Q: What is the target, and what is its site like?

A: It is a MarR family transcriptional regulator from Enterobacterales. The site combines a helical stretch of aromatic and charged residues with nearby loops and a little strand.

Q: Here is the target sequence: MVNNTELNILKLLASRNDVNWNWYNLDRAMSKRKMDGVGNVARLIRGLSEAGLVDIIPRTPAGMDHYQISEQGSRLLEELDHQDLIQTDLS

And here is the starting design, a 79-residue minibinder: SEEEAIFARKLPEIRRFHERIDRAFNAAIAELRAAPPTPEVRAALAELLRLKRQNERELRGKLELGNPDYYAPDDEDDD

Computed backbone of the complex, before any changes:
């Protein structure tokens, strides 16, 4: 369901929840960090929102939508960190 | 120099990146220009034009400095 590129976006959003994320500043932040998915932010965010992991905050009546990690998105990151720790211990 | 050769090999990718962003801004700007010119639409249009110019400055900076990792230092992180 969530691929590695989407997961890394989620981690970025969680790391800077003080940033008013939009497609442009997120795309720039991803480019600075040499992340996969640069140029496809709107599509990737829509998928994350449909999965309940990102909240899209519309700018009414006009302007760029803003993004933030949802509570479910934060829990997913916490669960994946736990799974990684368990995998490391078992190997 | 070797640095100049590396930059030259990356140049098409750098141009494609900034051109893609520019096209996205142009599309959004065109939509707002077609909308009724409320104060909110005018403010959104001004912001999009500002960001479009920031993208142009970043490409120019990369070209002038030969540095594919150049980013404008002003208000880039917030907007």
């Amino acid at each position: 369901m969530v691929n590695n590129t989407e997961l890394n976006i989620l981690k970025l959003l969680a790391s800077r929840n003080d940033v008013n994320w939009n497609w442009y500043n997120l795309d720039r932040a991803m480019s600075k960090r040499k992340m996969d998915g640069v140029g496809n932010v709107a599509r990737l965010i829509r998928g994350l929102s449909e999965a309940g992991l990102v909240d899209i905050i519309p700018r009414t009546p006009a302007g760029m939508d803003h993004y933030q990690i949802s509570e479910q998105g934060s829990r997913l990151l916490e669960e994946l960190d736990h799974q990684d720790l368990i995998q490391t211990d078992l190997s | 120099s070797e640095e100049e050769a590396i930059f030259a090999r990356k140049l098409p990718e750098i141009r494609r990146f900034h051109e893609r962003i520019d096209r996205a801004f142009n599309a959004a700007i065109a939509e707002l220009r077609a909308a009724p010119p409320t104060p909110e639409v005018r403010a959104a249009l001004a912001e999009l034009l500002r960001l479009k110019r920031q993208n142009e400055r970043e490409l120019r900076g990369k070209l002038e400095l030969g540095n594919p990792d150049y980013y404008a230092p002003d208000d880039e992180d917030d907007d």

How do they meet?

A: The binder's first helix lies against target W23, Y24 and V38, its second reaches Y24, R28 and M64, and a later loop meets S31, K32 and K34. These structures, and whether each replacement helps or hurts binding, are computed predictions that no measurement has confirmed.

Q: Take that as the working design, the best so far. What does F25V do in its first helix?

A: It is expected to hurt. F25 rests against target W23 and Y24, and the variant has no reliably predicted pose. Valine is probably too short to cover those rings as phenylalanine does.

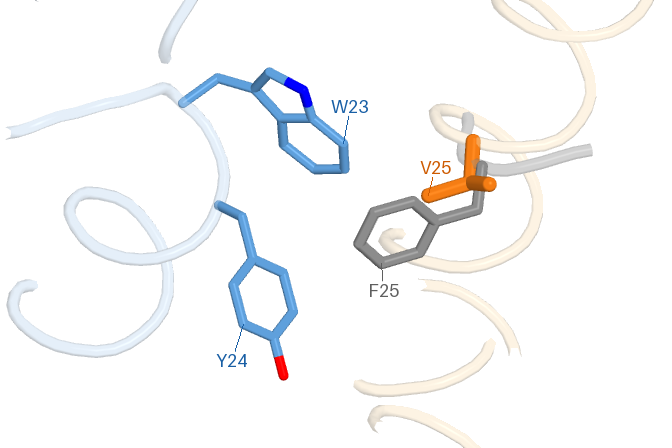
F25V is shown beside target W23 and Y24, with the old side chain gray, the new one orange and target residues blue. Dashes in these pictures mark polar contacts in a single prediction; the text counts only contacts that most of the models share.

Q: And D69Y, in the binder's loop?

A: This is also expected to hurt. D69 forms a salt bridge with target K34, which neutral tyrosine cannot do. That may be the cost, though the variant's placement is uncertain.

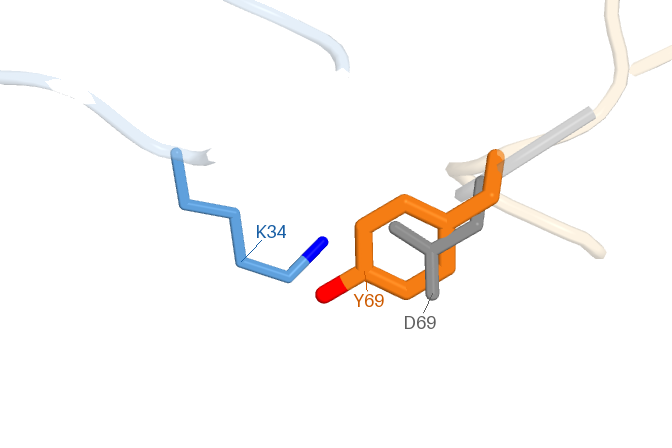
D69Y is overlaid on the earlier design's pose near target K34.

Q: What about L51S+E58W, in the second helix?

A: The pair is expected to hurt. L51 touches target Y24, and E58 pairs with target R28. Serine offers less surface and tryptophan removes a negative charge, but no dependable pose emerges, and neither replacement can be blamed alone.

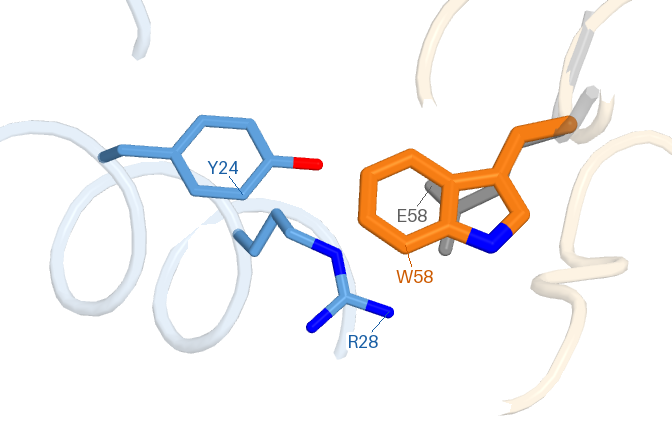
E58W is superimposed on the earlier pose beside target Y24 and R28.

Q: How does I21W+V41I fare?

A: It is expected to hurt. I21, in the first helix, nestles against target W23 and Y24, while V41, in the second, only grazes target A62. Tryptophan might crowd the aromatic pair, but the two effects are not separated and the binding geometry is unclear.

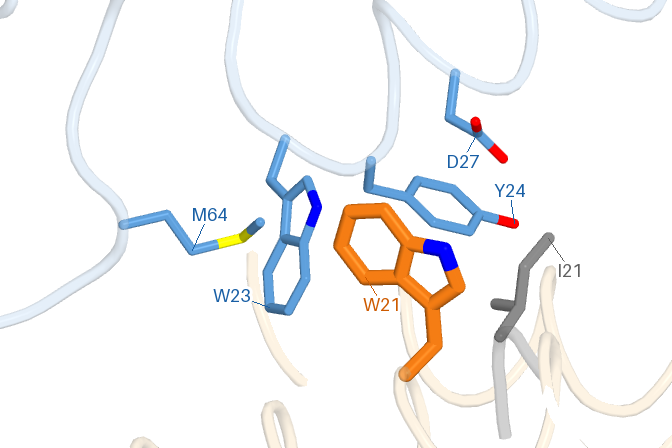
I21W appears with target W23, Y24, D27 and M64.

Q: And Q54W, in the second helix?

A: That is expected to hurt, so the starting design stays. Q54 lightly brushes target Y24 and R28. A bulky ring may not fit between them, although the variant cannot be placed well enough to tell.

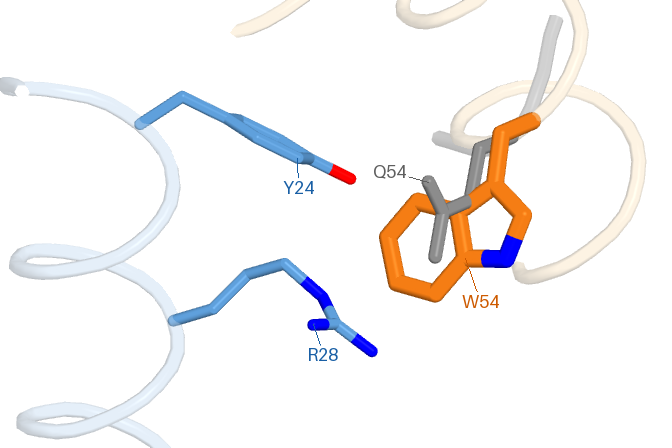
Q54W is laid over the earlier pose near target Y24 and R28.

Q: What happens with L51N?

A: It is expected to help greatly, and this variant becomes the working design. Asparagine keeps leucine's contact with target Y24 and adds a hydrogen bond to target N22. Nearby, binder E47 gains a hydrogen bond to N22, a salt bridge with target R59 and contact with target M64. The amide seems to suit this polar edge of the aromatic patch. The shorter serine may lack that reach, but it appears only alongside E58W.

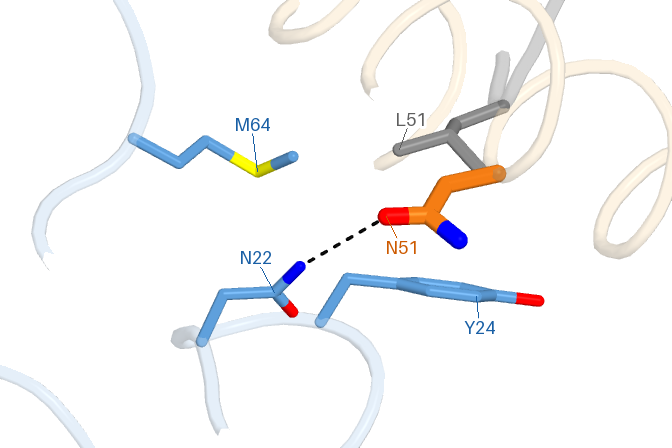
L51N is shown with target N22, Y24 and M64.

Q: With N51 in place, what does F25Y+A44E do?

A: It is expected to hurt badly. F25 sits among target W23, Y24 and M64, while A44, in the second helix, just skims target R59 and G63. The variant has no trustworthy pose. A hydroxyl may be unwelcome in that largely nonpolar cluster, but this pair alone cannot establish it.

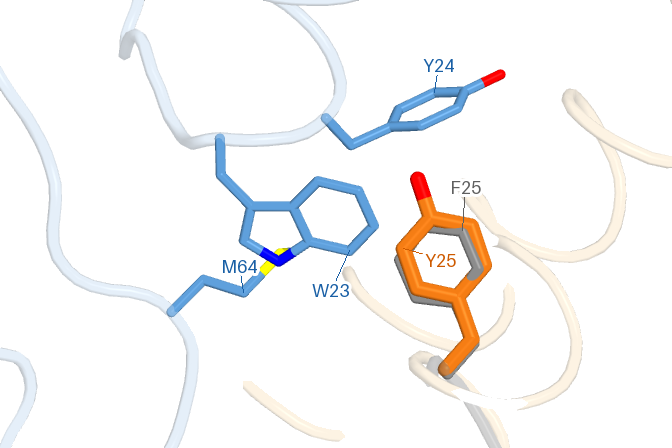
F25Y is overlaid on the earlier pose among target W23, Y24 and M64.

Q: What about Y71Q, in the loop?

A: It is expected to hurt a great deal. Y71 lies along target R28, S31 and K32 and hydrogen bonds to S31. Glutamine can hydrogen bond too, but leaves the pose uncertain, which suggests that the flat ring matters.

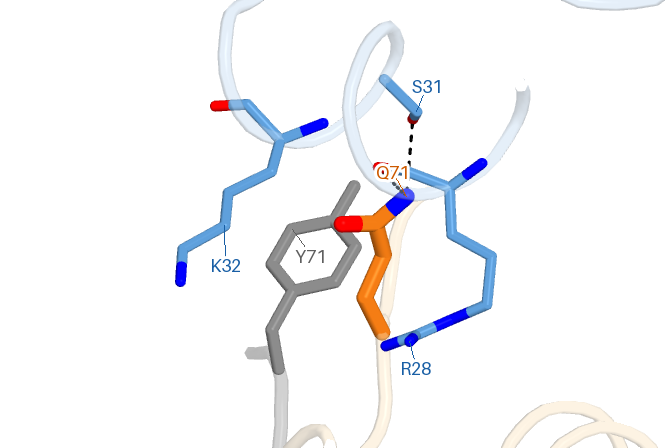
Y71Q appears beside target R28, S31 and K32.

Q: And next door, A72L?

A: This is expected to hurt severely. The backbone of A72 hydrogen bonds to target R28, whereas leucine makes no consistent contact. Binder Q54 also loses its packing against R28, and binder D74 its salt bridge to it. The larger side chain plausibly disturbs how the loop settles around that arginine.

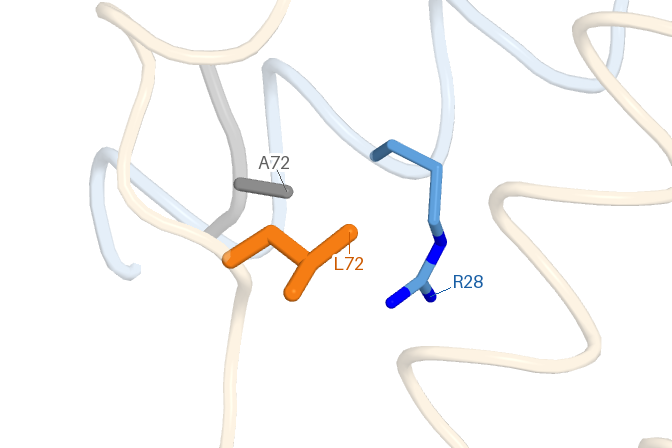
A72L is shown near target R28.

Q: How about N51M+N55M, in the second helix?

A: Together they are expected to hurt greatly. Both asparagines touch target Y24; N51 also hydrogen bonds to target N22, and N55 has a backbone hydrogen bond to Y24. With the methionines, no convincing pose is found. Losing the N51 amide is a reasonable suspect, but its share is not isolated.

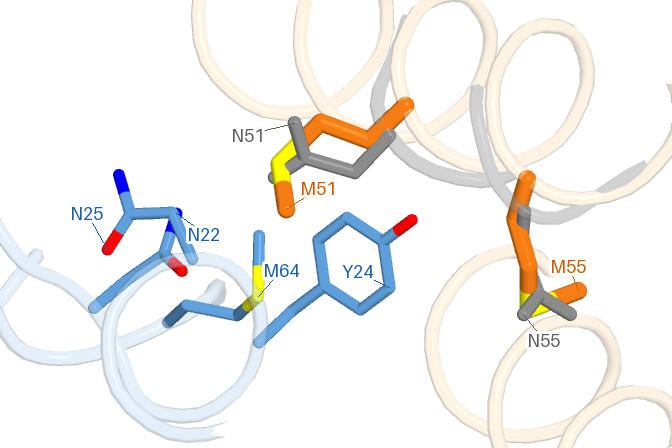
N51M+N55M is superimposed on the earlier pose with target N22, Y24, N25 and M64.

Q: What does F17R do in the first helix?

A: It is expected to help, and it joins L51N in the working design. F17 leans on target V38, while arginine instead forms a salt bridge with target D27. Pairing with that acid appears to be worth more than the hydrophobic contact given up.

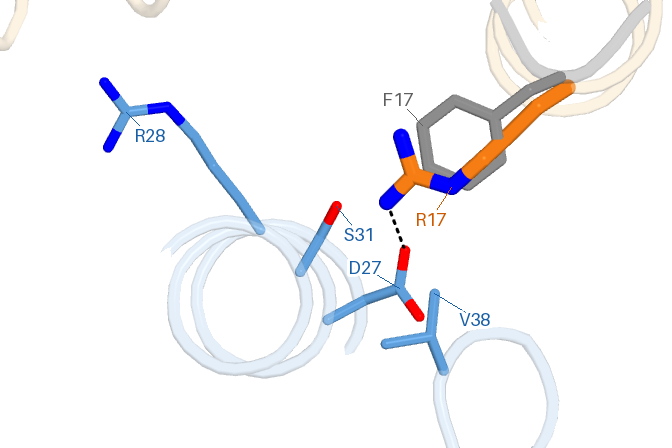
F17R appears with target D27, R28, S31 and V38.

Q: What if F25Y comes by itself?

A: Alone, it is expected to hurt badly. Phenylalanine fits against target W23, Y24 and M64, but the tyrosine variant cannot be placed with confidence. The only difference is a hydroxyl, which probably either lacks room or is buried without a partner.

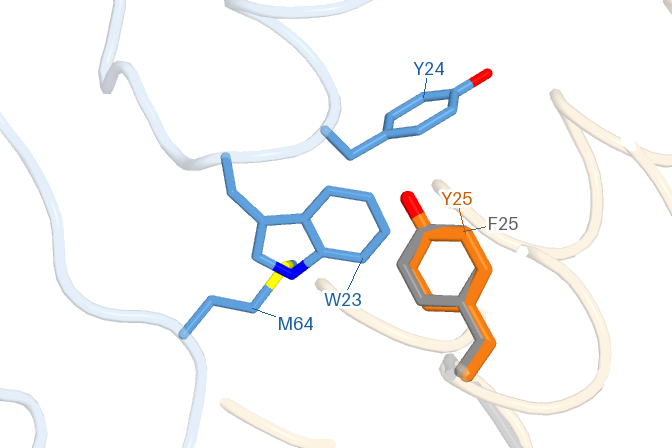
F25Y is laid over the earlier pose beside target W23, Y24 and M64.

Q: And A44D+E58D, both in the second helix?

A: The combination is expected to help, and both replacements enter the working design. Where A44 hardly reaches the target, D44 packs against its R59, T60 and G63, forms a salt bridge with R59, and hydrogen bonds to the side chain and backbone of T60. D58 keeps the salt bridge to target R28 but not the packing E58 provides, and binder A24 loses contact with target W23. The new contacts make D44 the likelier contributor, though the pair does not prove it.

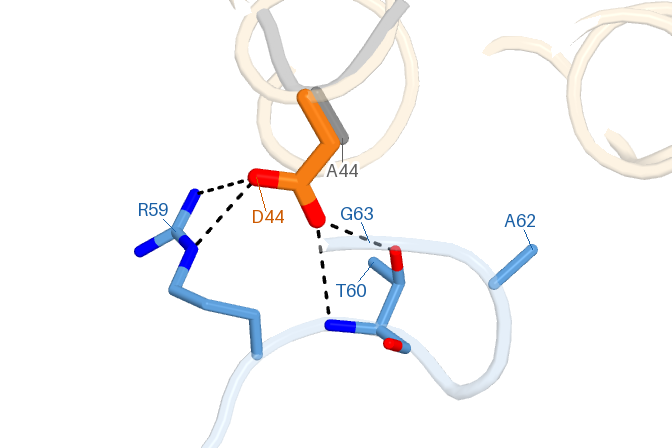
A44D is shown with target R59, T60, A62 and G63.

Q: What comes of N55Y?

A: It is expected to hurt considerably. Tyrosine keeps both the packing and the backbone hydrogen bond with target Y24, so the local contacts do not explain it. Elsewhere, binder R17 loses its salt bridge to target D27, and binder I21 and D44 stop packing against target Y24 and R59, respectively. Binder L32 and A35 now touch target P61, and binder E40 pairs with R59. The larger ring may shift the binder into a poorer fit.

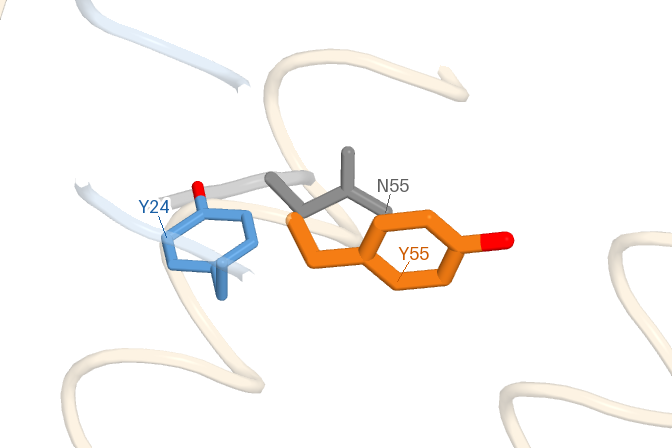
N55Y appears beside target Y24.

Q: And Q54R?

A: That is expected to hurt greatly. In the working design, Q54 rests against target Y24 and R28. Arginine keeps only the R28 contact and brings positive charges together, so repulsion is a likely cause. Binder D44 also loses its hold on target T60, although binder A24 and V41 gain contact with target W23 and P61, respectively.

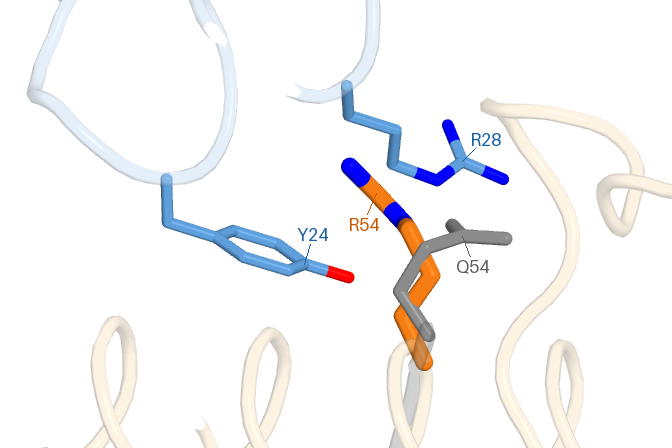
Q54R is shown with target Y24 and R28.

Q: How does E47S+Q54M compare?

A: It is expected to hurt severely. E47, in the second helix, now hydrogen bonds to target N22 and H66 and lies against M64 and H66; serine has no lasting contact. M54 keeps target R28 but loses Y24. Binder F25 also parts from target W23, and binder D44 loses its packing on target R59 and its bond to the T60 backbone. New contacts from binder A35 to target P61 and binder D74 to target K32 apparently do not compensate. Either replacement, or both, could be responsible.

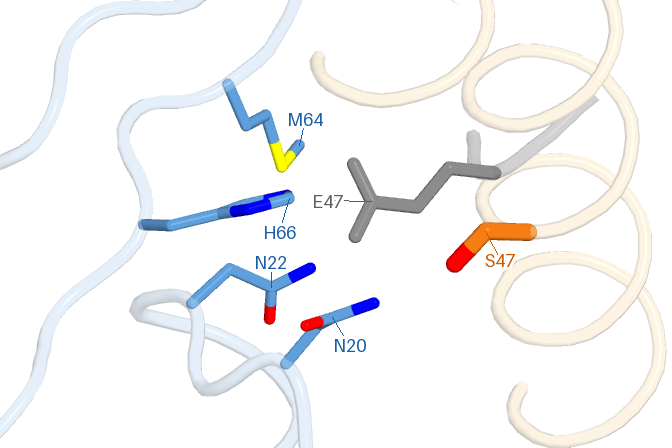
E47S appears with target N20, N22, M64 and H66.

Q: What about Y71W?

A: It is expected to hurt a great deal. Tyrosine spans target R28, S31 and K32 and hydrogen bonds to S31, while the tryptophan variant has no reliable placement. Taken with Y71Q, this suggests that the position needs both tyrosine's ring shape and its hydroxyl.

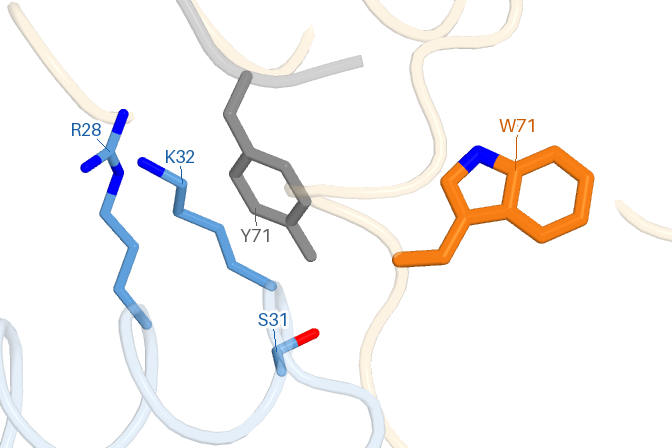
Y71W is overlaid on the earlier pose near target R28, S31 and K32.

Q: And D44N?

A: It is expected to make little difference, so the working design keeps D44. Asparagine loses the salt bridge with target R59 but still touches that residue, and it hydrogen bonds to the backbone of target T60 and A62. Binder A24 and V41 gain contact with target W23 and P61, respectively. The charge therefore seems dispensable when a short polar side chain still engages this loop.

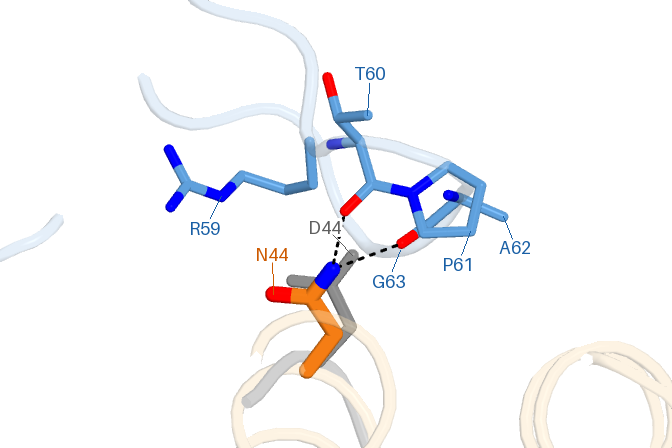
D44N is shown with target R59, T60, P61, A62 and G63.

Q: Which design is best overall?

A: It is the one carrying F17R+A44D+L51N+E58D. Relative to the start, these replacements together are expected to help greatly, and the interface is predicted with confidence.

Its sequence is: SEEEAIFARKLPEIRRRHERIDRAFNAAIAELRAAPPTPEVRADLAELLRNKRQNERDLRGKLELGNPDYYAPDDEDDD

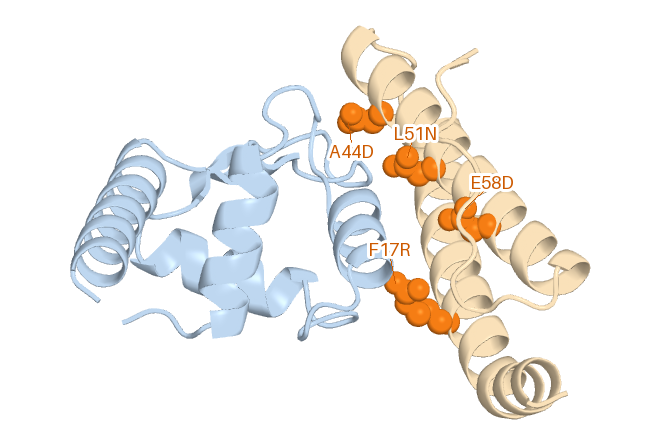
The whole final complex has the target in pale blue and the binder in pale orange, with the side chains of F17R+A44D+L51N+E58D as orange spheres.

Q: So what does this target want from a binder?

A: The predictions favor a closely fitted nonpolar center, with binder I21, F25 and L48 covering the patch formed by target W23, Y24 and M64. At position 25, phenylalanine is preferred to both valine and tyrosine.

Around that center they favor matched polar partners: an amide at binder position 51 for target N22, glutamate at 47 for N22 and H66, arginine at 17 for D27, and aspartate or asparagine at 44 for the loop around R59 and T60. Acids at binder positions 58 and 74 meet target R28, and one at 69 meets K34. In the binder's loop they also favor tyrosine at 71, against target S31, and a small residue at 72.

They disfavor large aromatics in place of binder Q54 and N55, a positive charge at 54 beside target R28, and replacing the acid that faces K34. Added bulk deserves particular caution, since a replacement can keep its own modelled contacts while others across the interface are lost.